The target was a DUF2190 domain-containing protein from Paenibacillus.

Target sequence: MQIVRSGKNADNVPIIVWLAMADSQTIAYGDLIQINGTSRKGEAAVAASTTIVGIAQQAITTTTATAADVIPVAIVRREVVRMAVSQAGTKKTFADTDKYTTAYDLLNKTSIAPDDTTGGMCYVQAYDNTNNTVDVIFADANLANVG

Starting binder sequence: GPEYSERERRQLIRTAIDYYRREAADPNASPRDREFARLAVRFLRKAIDSGLSLDEVRQELKKLYEEFARQ

The two are predicted to dock like this:
């Protein structure tokens, strides 16, 4: 995933928070991060998340996490995010009638599920059905309040 | 991962310093966690001028933690 802004170039640095990571994580650059409800540490985001933080700006692998296992995360609150569109389901594309008012769910830490609106939090702003990407905003209710 | 410009790299290290400064000042953190956070701040202040990549900085910070943990 990547933060995209309407017409803005890459010189604008997003808001960054450093986040301690949970045990047993394999995070790539660009993975969506949520807060683990028990440890209060960062972990890979899952479908129906209510604690989304942002996009990992550094890869990390943890087994038993330490105080040095901290990565920069680009906050997605009020950002437009470009995501991959899952091709696994029956619905594989978006249309103008899907914009703004329907909340689509994540498939996983890297992609949206276009045929899943249960526990959805992604509101479509734009789409590219040729390259199978979508630009979304995340519902505020599904974001962790990390600052 | 991505290549960061020198400006971006410096800014990311500054925000990491801010993270560990908050940890070092947190009265709810253990004395040992506050102690490591102070070591991390000192290391990161040096790292900002070092030319190390962000990945190299995190690797060196991990080594610092391992040495600290043996004490």
């Amino acid at each position: 995933m990547q933060i995209v802004r309407s017409g803005k170039n890459a010189d604008n640095v997003p808001i960054i928070v450093w986040l301690a990571m949970a045990d047993s994580q394999t995070i790539a650059y660009g993975d969506l991060i949520q807060i683990n409800g028990t440890s209060r540490k960062g972990e890979a985001a899952v479908a129906a998340s209510t604690t989304i933080v942002g996009i990992a700006q550094q890869a990390i692998t943890t087994t038993t996490a330490t105080a040095a296992d901290v990565i920069p995360v680009a906050i997605v609150r009020r950002e437009v995010v470009r995501m991959a569109v899952s091709q696994a389901g029956t619905k594989k594309t978006f249309a103008d009638t899907d914009k703004y008012t329907t909340a689509y769910d994540l498939l996983n830490k890297t992609s949206i599920a276009p045929d899943d609106t249960t526990g959805g939090m992604c509101y479509v702003q734009a789409y590219d059905n040729t390259n199978n990407t979508v630009d979304v905003i995340f519902a505020d209710a599904n974001l962790a309040n990390v600052g | 991962g991505p290549e960061y410009s020198e400006r971006e790299r410096r800014q990311l290290i500054r925000t990491a310093i801010d993270y560990y400064r908050r940890e070092a000042a947190d009265p709810n953190a253990s004395p040992r966690d506050r102690e490591f956070a102070r070591l991390a701040v000192r290391f990161l202040r040096k790292a900002i001028d070092s030319g190390l990549s962000l990945d190299e900085v995190r690797q060196e910070l991990k080594k610092l933690y391992e040495e600290f943990a043996r004490q």

All structures and outcomes described here come from computation, and no affinity was measured.

The first trial combined E8S, A16V and R58K, and was predicted to weaken binding greatly. Binder R58, on helix 3, had hydrogen-bonded to target Q58 and the backbone of A59 while lying against Q58 and I60. Lysine kept the charge but only grazed Q58, and binder L12 and L54 also lost contacts. On helix 1, position 8 made no lasting contact either way, and V16 met target W18 as alanine had. No single edit could be blamed.

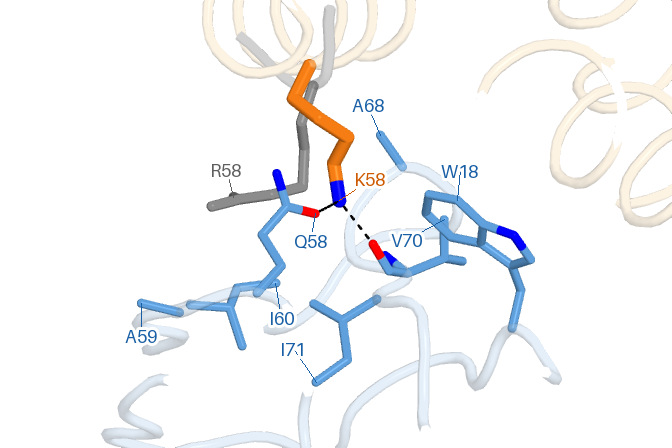
R58K near target W18, Q58, A59 and I60, with the old side chain gray, the new one orange and target residues blue. Only one of the repeated predictions is pictured each time, with dashes for its possible hydrogen bonds; the text counts only contacts that most of the models share.

L54V, on helix 3, was predicted to weaken binding. Leucine had rested against target W18 and Q58. The shorter valine kept the contact and backbone hydrogen bond with Q58 but no longer reached the tryptophan, a plausible source of the loss.

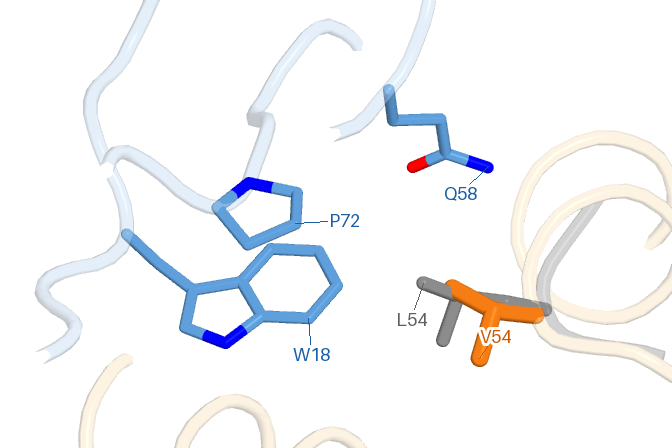
L54V beside target W18, Q58 and P72.

Y65F left predicted binding essentially unchanged. The tyrosine, on helix 3, had lain against target loop residues T66 and A67, and phenylalanine touched these and A68. The hydroxyl appeared dispensable, but the starting design remained the incumbent.

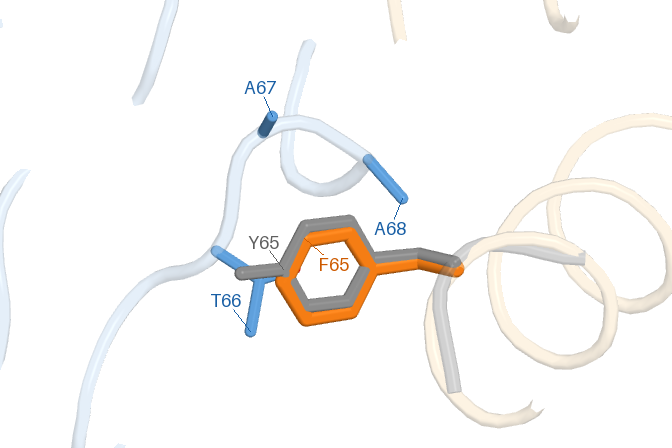
Y65F beside target T66, A67 and A68.

R58L was predicted to strengthen binding and became the incumbent. Leucine gave up arginine's hydrogen bonds and settled against target W18 and Q58, while binder L54 lost its hold on Q58. Covering the tryptophan's broad ring with a nonpolar side chain may have been worth more than polar bonds that compete with water.

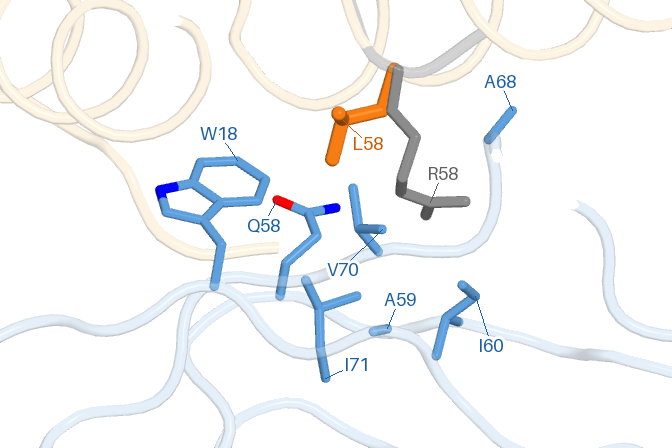
R58L among target W18, Q58, A59 and I60.

With L58I, predicted binding fell sharply. Isoleucine touched target W18 and Q58 just as leucine had, so the contacts did not explain the result. It branches at the beta carbon, next to the backbone, which may have suited the helix or the local fit less well.

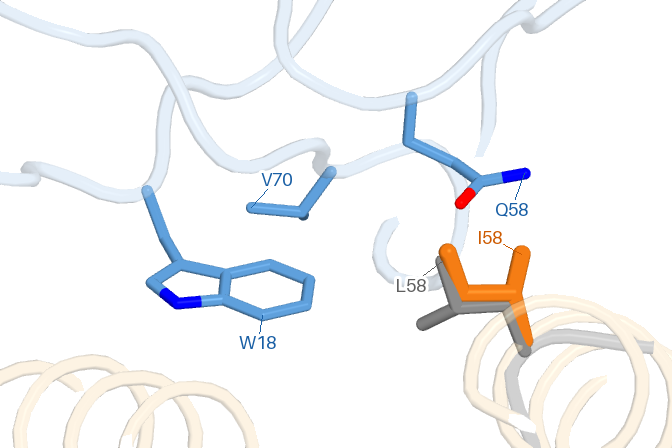
L58I beside target W18, Q58 and V70.

Together, P2A, Y19K and Y65F were predicted to weaken binding substantially. All kept their target partners: Y29 for position 2 in the binder's opening loop, W18 and V70 for position 19 on helix 1, and T66 through A68 for position 65. Since Y65F had been neutral earlier, suspicion fell on the others. Lysine would place a charge where an aromatic ring had covered nonpolar surface, though that edit was not isolated.

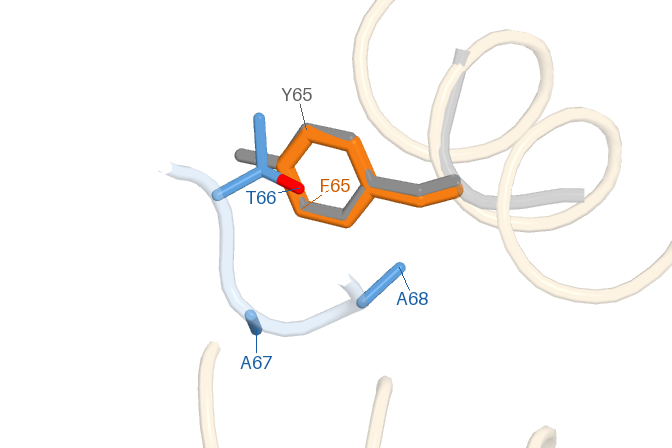
Y65F beside target T66, A67 and A68.

L12F brought a large predicted weakening. In the incumbent, this helix 1 leucine touched target I16 and P72, with a backbone hydrogen bond to W18. Phenylalanine preserved these and also reached target Q57. The contacts thus offered no explanation, although the rigid ring may have fitted the site poorly.

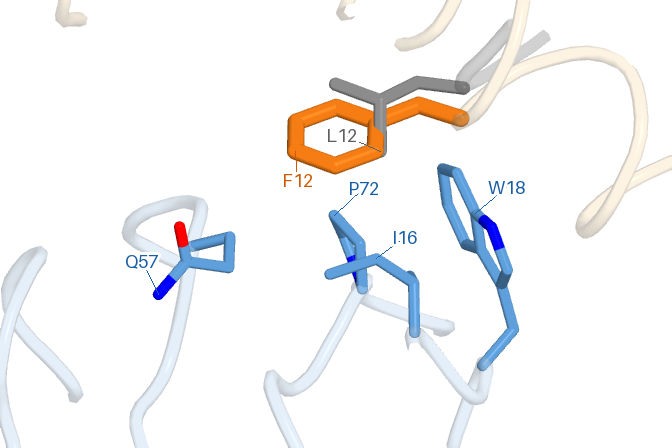
L12F among target I16, W18, Q57 and P72.

The trial of T15I, L54R and L61F was predicted to weaken binding severely. Binder T15 on helix 1 had hydrogen-bonded to target W18, L54 had leaned on the same residue, and L61 on helix 3 had met target A68. The variant could not be placed reliably on the target, leaving the effects of the lost hydroxyl, new charge and added bulk unresolved.

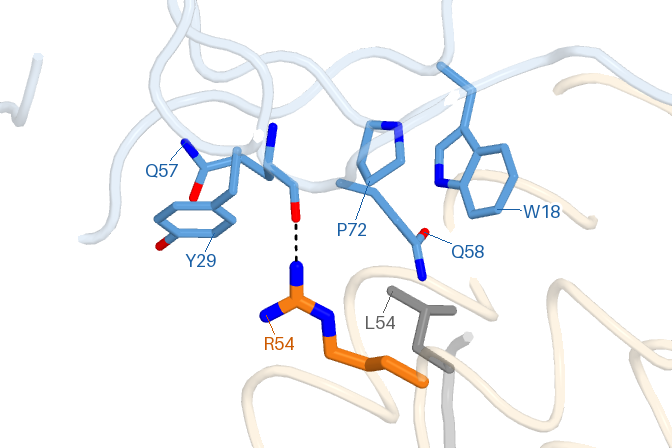
L54R near target W18, Q57, Q58 and P72.

Predicted binding was much weaker with F36Y, D55E and Y65F. Position 36, on helix 2, still touched target A67 and A68, and position 65 kept its partners. On helix 3, the longer E55 lost aspartate's hydrogen bond to target Q58. Binder Y20 also left target V70, while binder R7 gained a salt bridge to target D11. That new ion pair did not rescue the combination, whose edits could not be weighed separately.

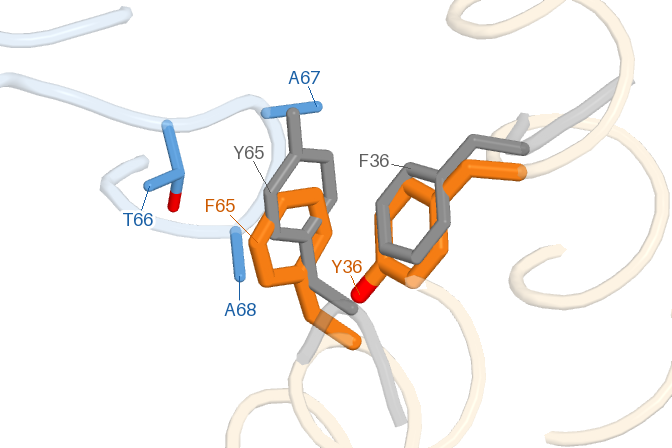
Y65F and F36Y beside target T66, A67 and A68.

L12P was predicted to weaken binding markedly. Proline retained the backbone hydrogen bond to target W18 but lost leucine's contacts with I16 and P72. The binder's opening loop changed too: P2 left target Y29, and Y4 traded its hydrogen bond to target Q57 for contact with D11. Proline lacks an amide hydrogen and may have distorted helix 1 as well as uncovering the nonpolar patch.

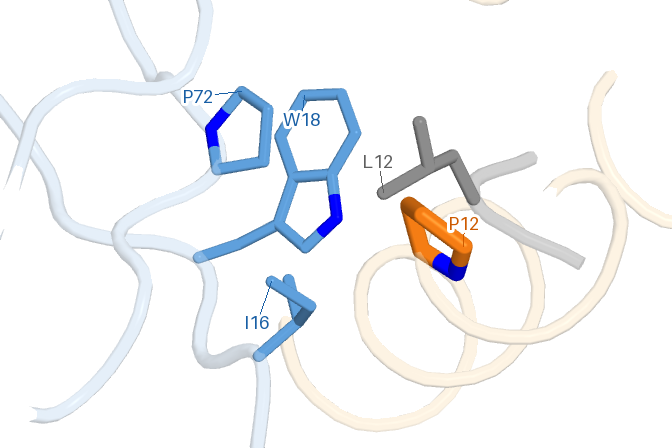
L12P beside target I16, W18 and P72.

For Y20T, the prediction was far weaker binding. The helix 1 tyrosine had touched target V70 and hydrogen-bonded to the backbone of A67. No dependable bound arrangement emerged with threonine, which was probably too short to stand in for the aromatic side chain.

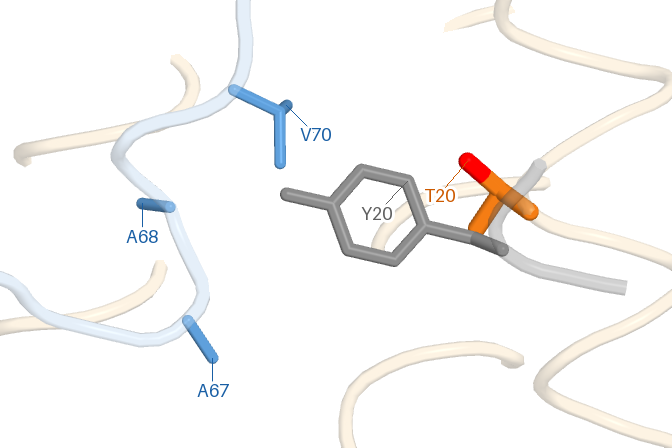
Y20T near target A67, A68 and V70.

L54V, now in the presence of L58, was again predicted to weaken binding. Valine touched target Q58 in place of W18, and binder D55 lost its hydrogen bond to Q58. A leucine at position 58 apparently did not make the one at 54 redundant.

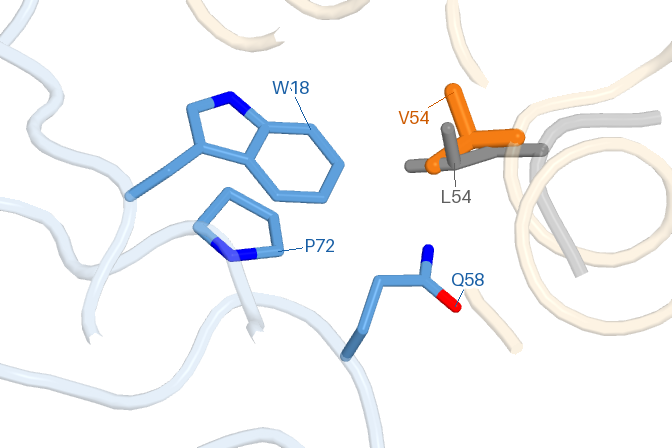
L54V beside target W18, Q58 and P72.

Combining P2N, L12Y and L58V produced a steep drop in predicted binding. N2 added a hydrogen bond to target Y29. Y12 added one to the backbone of target P14 and kept I16, but lost P72. V58 retained leucine's partners, while binder E8 gained target V13 and Y20 lost target V70. The result echoed the earlier aromatic at 12 and beta-branched residue at 58, without singling out either.

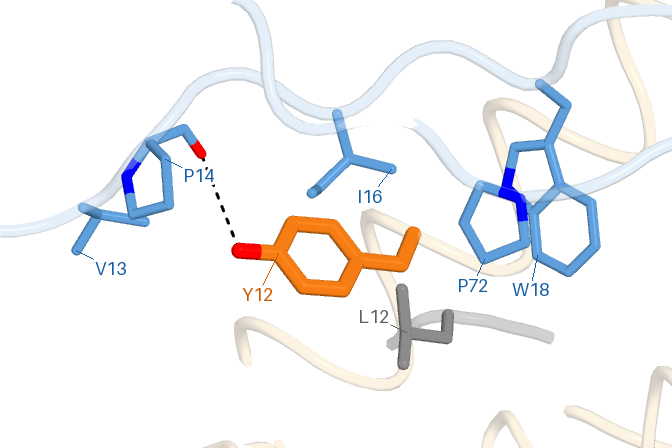
L12Y among target V13, P14, I16, W18 and P72.

D18E, Y20F and D55A together were predicted to strengthen binding, and all were carried forward in the new incumbent. Binder position 18, on helix 1, had no persistent target contact before or after. F20 stayed against target V70 without the hydrogen bond to A67, and A55 merely brushed target Q58 where aspartate had bonded to it. Binder L12 also lost its backbone bond to target W18. Glutamate and alanine favor helices more than aspartate does, and removing polar groups can lower the cost of shedding water, but neither explanation was isolated.

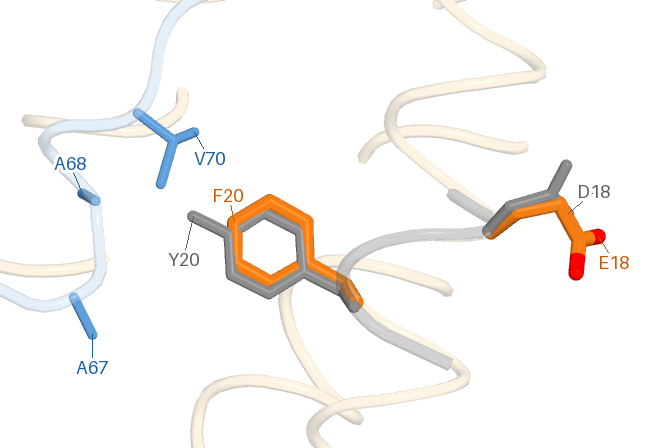
Y20F and D18E, shown with target A67, A68 and V70.

L54I was predicted to weaken binding. Leucine now made only glancing contact with target W18, Q58 and P72, whereas isoleucine rested on Q58, and binder L12 regained its backbone bond. These contacts did not account for the loss. Because valine had also fared worse, beta branching was a plausible shared cause.

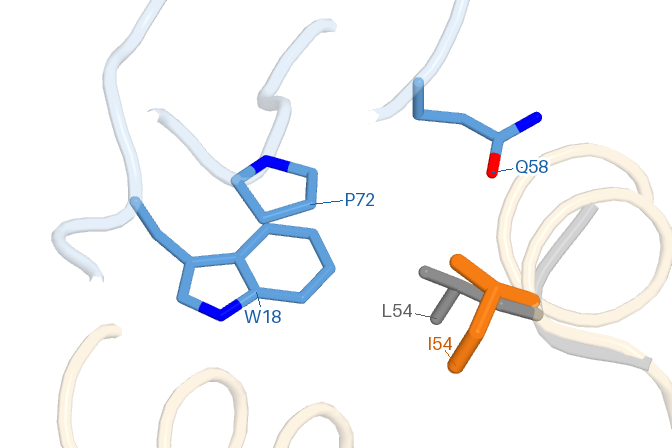
L54I beside target W18, Q58 and P72.

K62R made no appreciable difference to predicted binding and was not retained. Both helix 3 side chains formed a salt bridge with target D69, and arginine added a hydrogen bond to the backbone of target T61. Either positive group seemed adequate beside this acidic loop residue.

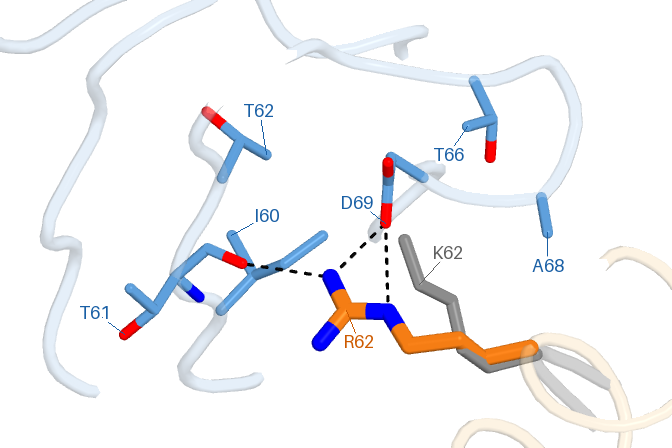
K62R near target T61 and D69.

After T15L, predicted binding stayed about level, and the incumbent stood. Leucine exchanged threonine's hydrogen bond to target W18 for nonpolar contact with I16. Binder L12 recovered its backbone bond to W18, and L54 closed against that ring, so gains and losses may have balanced.

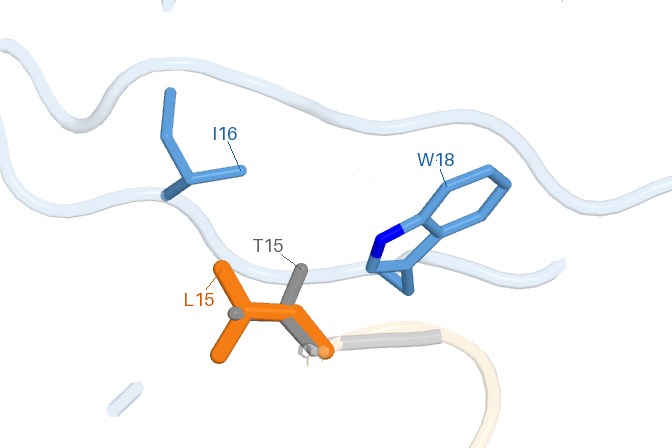
T15L beside target I16 and W18.

The best design carried D18E, Y20F, D55A and R58L. It had a confidently modelled interface and was predicted to bind far more strongly than the start.

Final binder sequence: GPEYSERERRQLIRTAIEYFRREAADPNASPRDREFARLAVRFLRKAIDSGLSLAEVLQELKKLYEEFARQ

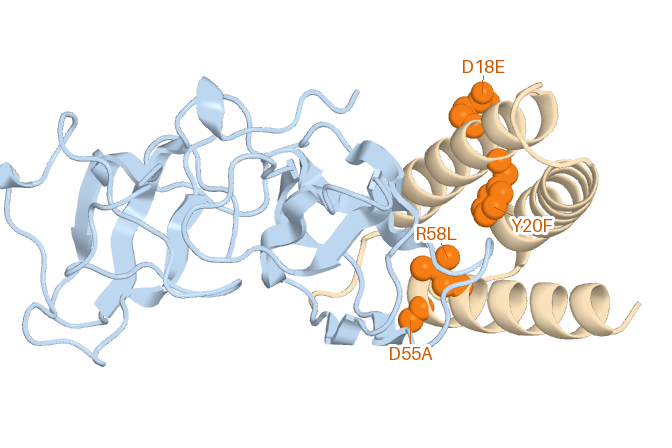
The final complex, with the target pale blue, the binder pale orange and side chains that differ from the start as orange spheres.

The predictions favored a largely nonpolar binder face over the target's strand residues I16, W18 and V70. Binder L12 covered I16, while A16, Y19 and L58 gathered around W18, and Y19 and F20 met V70. Leucine was preferred at 12, 54 and 58, even though L54 ended with only light contact. Position 20 appeared to need its ring but not its hydroxyl, and position 15 accepted threonine or leucine.

Along the target loop from T66 to D69, binder F36, L61 and Y65 supplied the packing, although 36 and 61 were never changed alone. The predictions allowed either tyrosine or phenylalanine at 65, and either lysine or arginine at 62 opposite target D69. Binder P2 and Y4 extended the interface to target Y29 and Q57.

The predictions argued against beta-branched residues at 54 and 58, phenylalanine or proline at 12, and threonine at 20. They also gave little reason to pursue hydrogen bonds for their own sake, since both predicted improvements gave some up.